Designing a minibinder against a bacterial nucleotidyltransferase domain

The target is a nucleotidyltransferase domain-containing protein from a Deltaproteobacteria bacterium.

Target sequence: MRHIISLSSVKAIYLNREELLEELKKACEDALKKFPTIREILLFGSLARGEETGLSDIDLFIVAENLPDNPFERIKPYFDFFADRLKIGIDIIVVNPSEKENFKELLKNSLPLIVRSKEV

Starting binder, 89 residues: HKPLRPSESIRAALAEMNSELAKNPGRRLYATAALEETDDPDILRLNLAIRDVKTGDSVWAVALEGEREEDLVSAMRTILRAILRALAQ

Backbone model:
């Protein structure tokens, strides 16, 4: 995850990508349990592209059903969930399944973190 | 934040890091560095990344913030030693 240490007169702020992605995937698994309407979660932005710095935020793209129309009410429950579990800055986009197709360019280099299995 | 041209001492420290990383018999890694100004005119930031040669992805992304380039160079060497110790595990 993100770490802050002092090296004499230098502040070092660092991310270990593999450690962060592992913790993020665990949080996504827990999110599927708490939010039955989530269909998928993708990582996008610098972290998905391997271009992160020690100061980078996590960019999450969530596809879920039965979303409220109010943008704040749409995002807030998911933001609170992930912010509580991850000690790093988070940006979240939340869309219903039909809206996902409008984000092809944003998701071009995304990494799928979790996809809910089809139920029989 | 405004990018800065790294000094000769930062470039030499980066070359030293890459020379030492190349000796690692296991995972092949390399280092990149970018120097920039911060909102505080007295503080420089060096964005150091240790990357996987095969993927180009960052393995460790480190932001070093300090007042003087010589302090940043000293910190780079400390980071290198910590990374080499971790790789020996």
């Amino acid at each position: 995850m993100r770490h802050i240490i002092s090296l004499s007169s230098v502040k070092a702020i660092y991310l270990n990508r593999e450690e962060l992605l592992e913790e993020l995937k665990k949080a996504c698994e827990d999110a599927l349990k708490k939010f039955p309407t989530i269909r998928e979660i993708l990582l996008f932005g610098s972290l998905a592209r391997g271009e992160e710095t020690g100061l980078s935020d996590i960019d999450l793209f969530i596809v879920a059903e039965n979303l409220p129309d109010n943008p704040f009410e749409r995002i807030k429950p998911y933001f609170d969930f992930f912010a509580d579990r991850l000690k790093i800055g988070i940006d979240i986009i939340v869309v219903n399944p039909s809206e996902k197709e409008n984000f092809k360019e944003l998701l071009k280099n995304s990494l799928p973190l979790i996809v809910r299995s089809k139920e029989v | 934040h405004k990018p800065l041209r790294p000094s000769e001492s930062i470039r030499a420290a980066l070359a030293e890091m890459n020379s030492e990383l190349a000796k690692n018999p296991g995972r092949r890694l390399y280092a990149t560095a970018a120097l920039e100004e911060t909102d505080d005119p007295d503080i420089l930031r060096l964005n150091l990344a240790i990357r996987d040669v095969k993927t180009g992805d960052s393995v460790w992304a480190v932001a070093l913030e300090g007042e003087r380039e010589e302090d940043l160079v000293s910190a780079m060497r400390t980071i290198l030693r910590a990374i080499l110790r971790a790789l020996a595990q």

The site comprises the target's strand residues L7 and V10 through N16, helical residues R17, E18, A48 and R49, and loop residues S9, G50 and E52 through L55. The binder's third strand pairs with the target's strand, flanked by the binder's second strand, second helix and loops. All structures and binding effects here, however plausible, are computed predictions rather than measurements.

Replacements are always in the binder. Each design is compared with the working design, the best so far, which is initially the starting binder.

Problem. Loop residue R27 forms a salt bridge with target E18. A63, in the third strand, pairs its backbone with target I13 and rests against L55. Is R27Q+A63V predicted to be a stronger or weaker binder?

Solution. Weaker. Q27 has no lasting target contact, while V63 keeps its pairing and touches both G54 and L55 of the target. Losing the salt bridge is a likely cost, though valine may also crowd its neighbours.

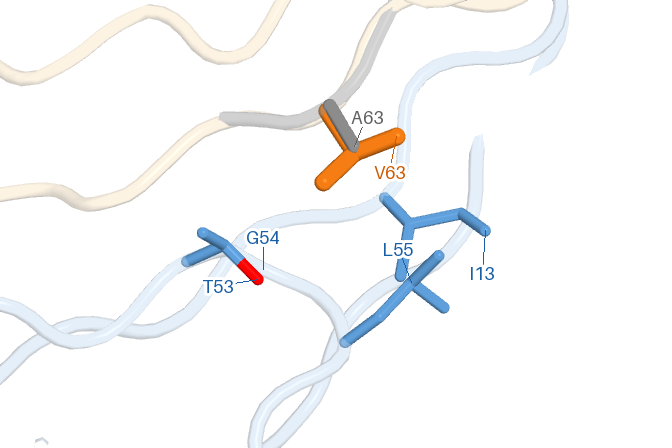
A63V beside target I13, T53, G54 and L55, with the old side chain gray, the new one orange and the target blue. Only one of the repeated predictions is pictured each time, with dashes for its possible hydrogen bonds; some don't hold up in repeat predictions, and the text doesn't count them.

Problem. Loop residue S58 makes a backbone hydrogen bond with target G50. Which direction does predicted affinity move with S58Y?

Solution. Sharply downward. The binder no longer has a reliable placement on the target. A large ring probably cannot fit where this loop runs so close to the target's backbone.

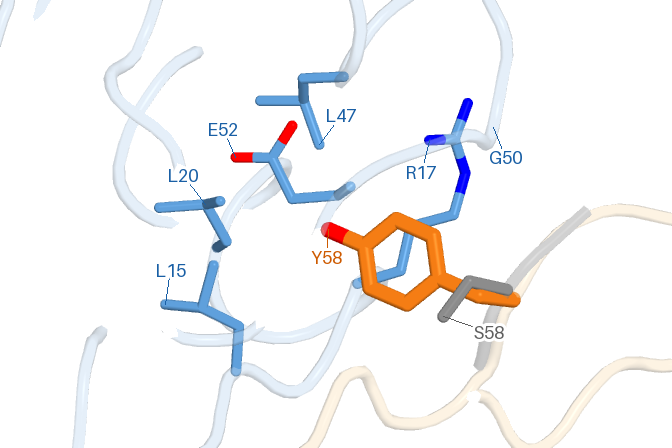
S58Y near target L15, R17, L20, L47, G50 and E52.

Problem. E65, in the third strand, holds target K11 through both backbone pairing and a salt bridge. Is E65I an improvement in predicted binding?

Solution. No, it is on par, and the working design stands. I65 keeps the pairing without the salt bridge. The charge appears dispensable, perhaps because isoleucine's branched side chain suits a strand.

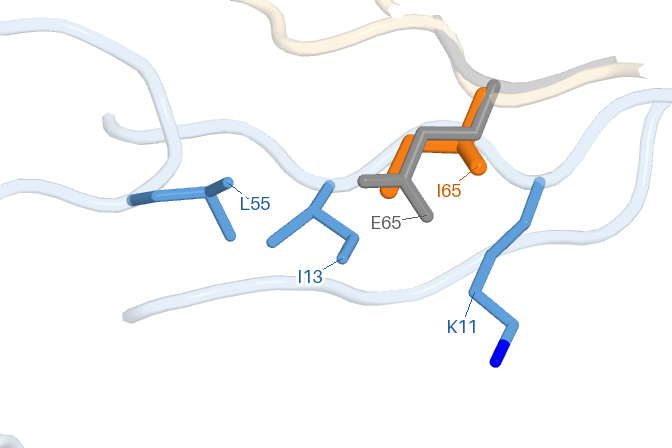
E65I near target K11, I13 and L55.

Problem. A75, in the second helix, lies against target V10. Is predicted binding diminished in A75Y?

Solution. Yes, greatly, and the modelled arrangement becomes uncertain. Alanine lets a helix approach closely, and tyrosine probably pushes it away.

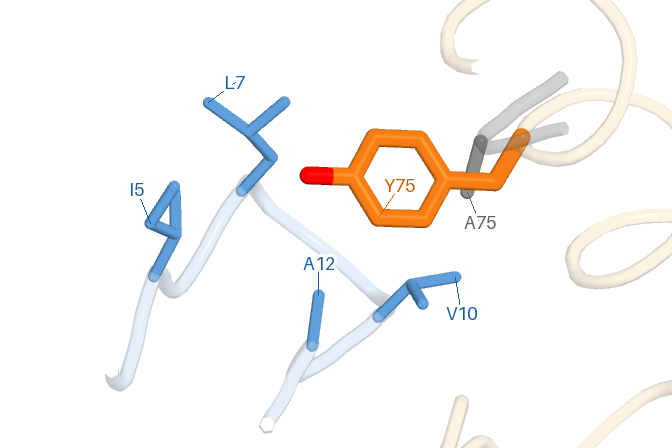
A75Y near target I5, L7, V10 and A12.

Problem. E65 pairs with target K11 and attracts its charge, while A75 touches target V10. What would you anticipate for E65M+A75L?

Solution. A steep predicted decline, with no dependable docking. Since position 65 tolerates isoleucine and position 75 rejects tyrosine, crowding by leucine is the likelier cause, though it is not tested alone.

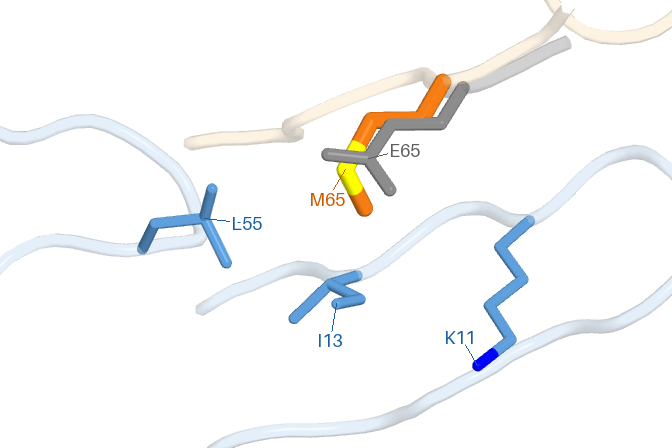
E65M near target K11, I13 and L55.

Problem. L72, in the second helix, also covers target V10. Is L72A predicted to strengthen or weaken binding?

Solution. To weaken it, leaving the binder's position in doubt. So short a side chain may leave a gap beside V10 or within the binder itself.

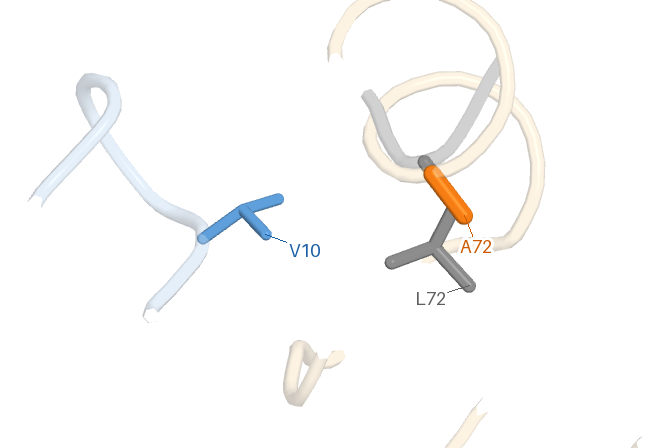
L72A beside target V10.

Problem. D71, in the same helix, hydrogen bonds to target S9. Is D71W expected to bind more strongly or more weakly?

Solution. Much more weakly, and no trustworthy complex emerges. Tryptophan trades a small, charged hydrogen bond acceptor for a bulky ring, and either difference could be responsible.

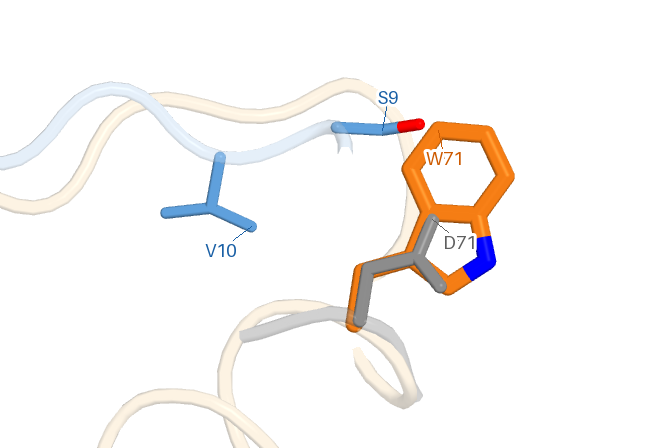
D71W near target S9 and V10.

Problem. R45, in the second strand, leans on target L55. A61, in the third, pairs with target L15 and nestles against E52 and T53. Where does predicted affinity go with R45A+A61V?

Solution. Far downward, with the binding geometry unresolved. Alanine may uncover L55, and valine may be too wide to sit against the target's loop. Their effects cannot be separated.

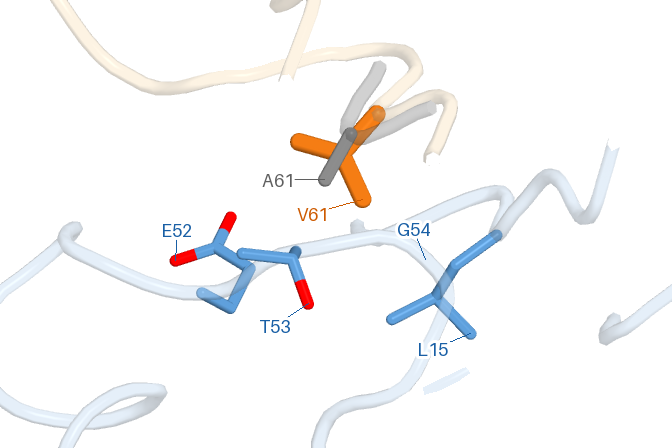
A61V near target L15, E52, T53 and G54.

Problem. L64, in the third strand, contacts target V10 and A12. Does L64F improve on the working design?

Solution. No, it is a predicted step backward, and the placement becomes unreliable. Both side chains are hydrophobic, so the flat, rigid ring is probably the wrong shape for this space.

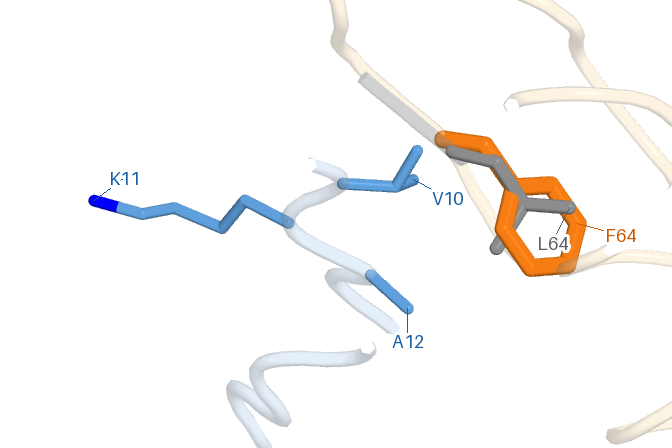
L64F near target V10, K11 and A12.

Problem. V59, in the third strand, pairs its backbone with target R17, and A75 meets target V10. Does V59Q+A75F diminish predicted binding?

Solution. Yes, severely, and the model offers no firm arrangement. Phenylalanine fits the pattern of apparent crowding at position 75, though glutamine may also make a poorer strand residue than valine.

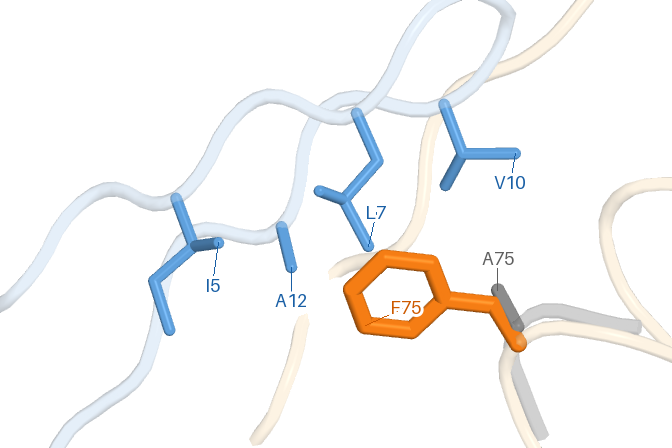
A75F near target I5, L7, V10 and A12.

Problem. Loop residue D57 lies against target R17 and G50. What outcome would you anticipate for D57F?

Solution. A predicted improvement, making this the working design. F57 touches the same residues. An aromatic face can lie along arginine and over the exposed backbone of glycine, which probably serves better here than aspartate's charge.

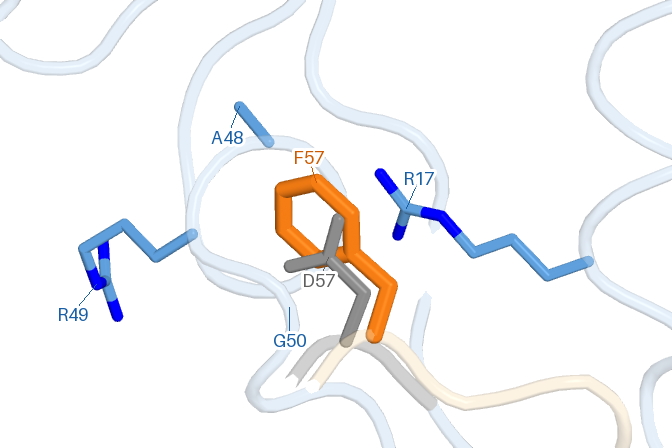
D57F near target R17, A48, R49 and G50.

Problem. L64 sits against target V10 and A12, and D71 starts out hydrogen bonded to target S9. Is L64R+D71H predicted to strengthen or weaken binding?

Solution. To weaken it greatly, with no convincing fit. Arginine brings charge into a nonpolar patch, and histidine may not reproduce aspartate's bond. Either could contribute.

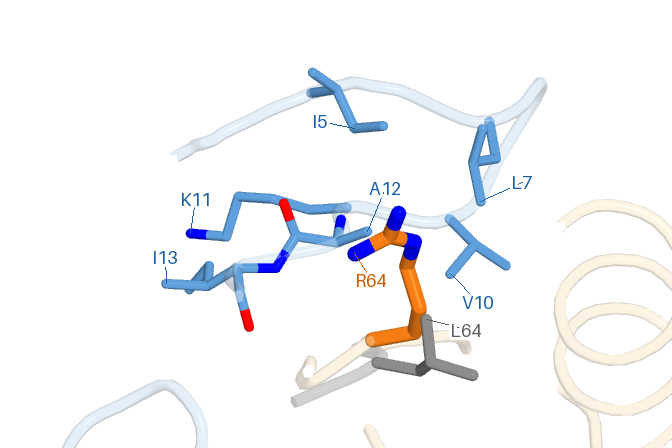
L64R, overlaid on the working design's pose, with target I5, L7, V10, K11, A12 and I13.

Problem. V62, in the third strand, rests on target Y14, and L72 on target V10. Is V62I+L72E a stronger or weaker binder in the prediction?

Solution. Neither; it is about level and is not kept. I62 stays on Y14, E72 only grazes V10, and binder A75 gains contact with target L7. Gains may offset losses, or glutamate may be long enough to fill space that alanine leaves empty.

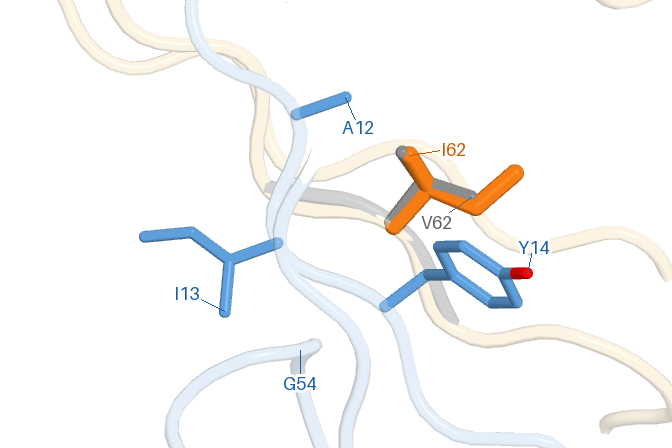
V62I near target A12, I13, Y14 and G54.

Problem. A61 pairs with target L15 beside E52 and T53, and V62 touches target Y14. Which way does predicted affinity move with A61I+V62P?

Solution. Steeply downward, with the docking uncertain. Proline lacks a backbone hydrogen bond donor and tends to distort strands, while isoleucine may crowd the target's loop. Neither is isolated.

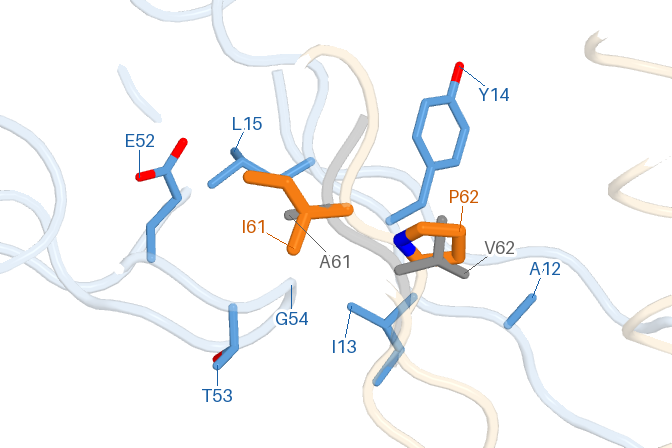
A61I+V62P near target A12, I13, Y14, L15, E52, T53 and G54.

Problem. F57 covers target R17 and G50, and in the working design S58 hydrogen bonds to target E52. Is F57Y+S58Y an improvement?

Solution. No, it is a large predicted step backward, without a settled position. S58Y does comparable harm alone, so this says little about tyrosine at 57.

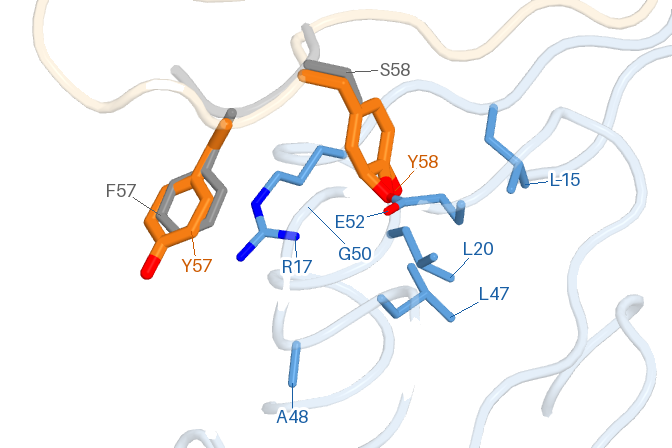
F57Y+S58Y near target L15, R17, L20, L47, A48, G50 and E52.

Problem. In the binder's second strand, N47 touches target T53, while A49 has no regular target partner. Is predicted binding diminished in N47D+A49G?

Solution. Yes, diminished. D47 still touches T53 and G49 remains out of contact, so the contacts do not explain the loss. Glycine may loosen the strand, or the new charge may be unwelcome.

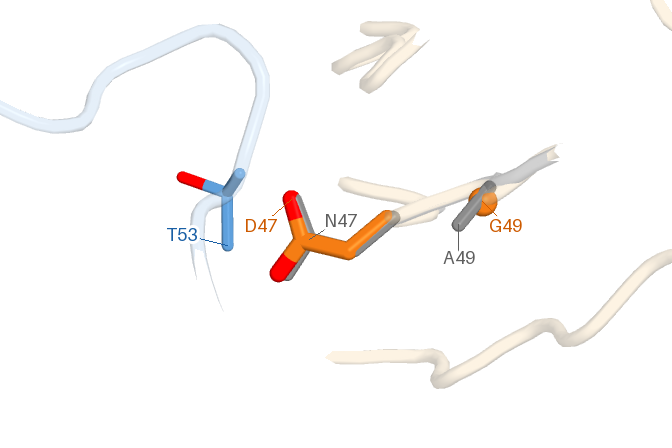
N47D+A49G beside target T53.

Problem. R51, in the second strand, hydrogen bonds to the backbone of target G50, and L72 contacts target V10. What would you anticipate for R51E+L72F?

Solution. A predicted decline. E51 loses its hold on the target, while F72 stays on V10 and binder A75 picks up target L7. Glutamate cannot donate arginine's hydrogen bond, which is the likelier cost, though the ring may share the blame.

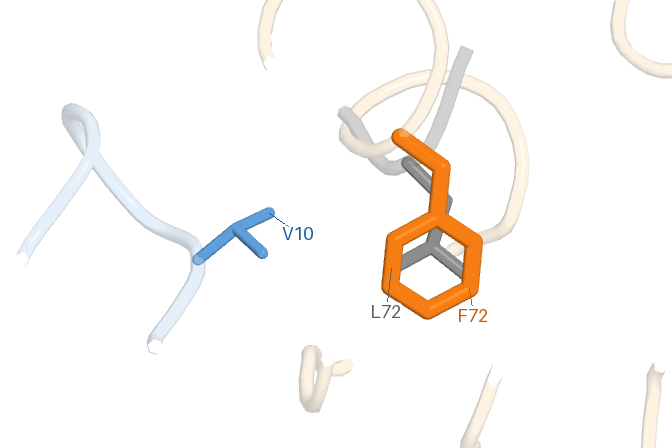
L72F beside target V10.

Problem. S58 hydrogen bonds to target E52, and V62 lies on target Y14. Is S58A+V62I predicted to strengthen or weaken binding?

Solution. To strengthen it, and both replacements join the working design. A58 only brushes target R17 and E52, and I62 remains on Y14. Alanine may suit the tight loop while isoleucine covers more of the ring, but neither can be credited alone.

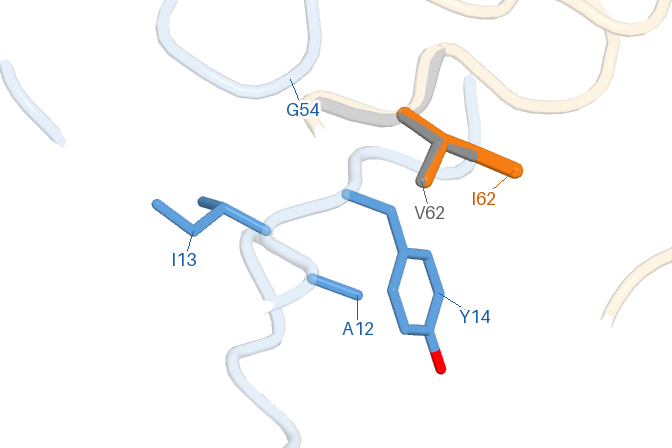
V62I with target A12, I13, Y14 and G54.

Problem. Loop residue G56 has no consistent target contact, and W60, in the third strand, lies across target Y14 and N16. Is G56K+W60L expected to be a stronger or weaker binder?

Solution. Stronger, and both are carried forward. K56 lightly touches target G50, L60 keeps tryptophan's partners, and binder F57 now also reaches target R49. The loop may seat better, although either replacement could be behind that.

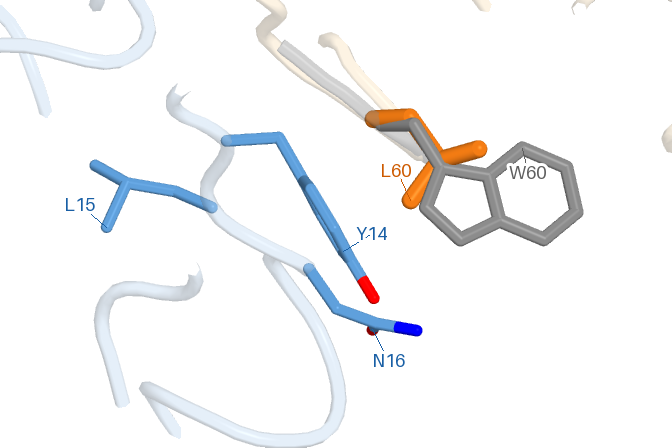
W60L near target Y14, L15 and N16.

The best design overall is G56K+D57F+S58A+W60L+V62I. It is predicted to bind far better than the starting binder, with a confidently modelled interface.

Final sequence: HKPLRPSESIRAALAEMNSELAKNPGRRLYATAALEETDDPDILRLNLAIRDVKTKFAVLAIALEGEREEDLVSAMRTILRAILRALAQ

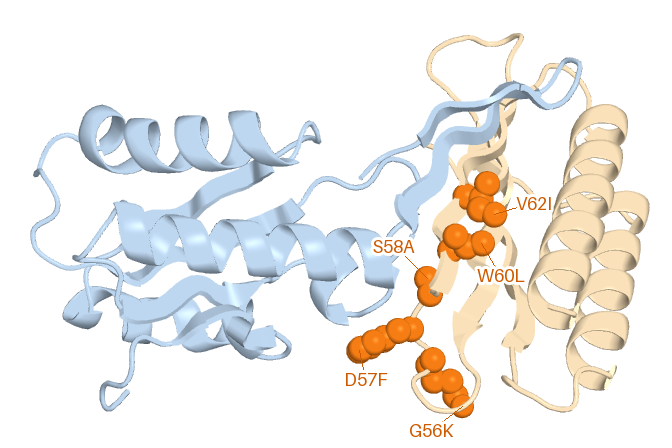
The final complex, with the target pale blue, the binder pale orange and side chains that differ from the start as orange spheres.

The predictions favor an unbroken third strand, with binder positions 59, 61, 63 and 65 pairing with target R17, L15, I13 and K11. Along it, they favor aliphatic side chains: L60 and I62 on target Y14, and L64 on target V10 and A12. In the preceding loop, they favor phenylalanine at 57, against target R17, R49 and G50, and a small residue at 58. The charge at 65 appears optional.

They also favor keeping alanine at 61, 63 and 75, the binder's R27, R45, N47 and R51, and a residue longer than alanine at 72, although much of this evidence comes from paired replacements. The changes to avoid are bulk at 58 or 75, tryptophan at 71, phenylalanine at 64, and probably charge at 64 or proline within the pairing strand.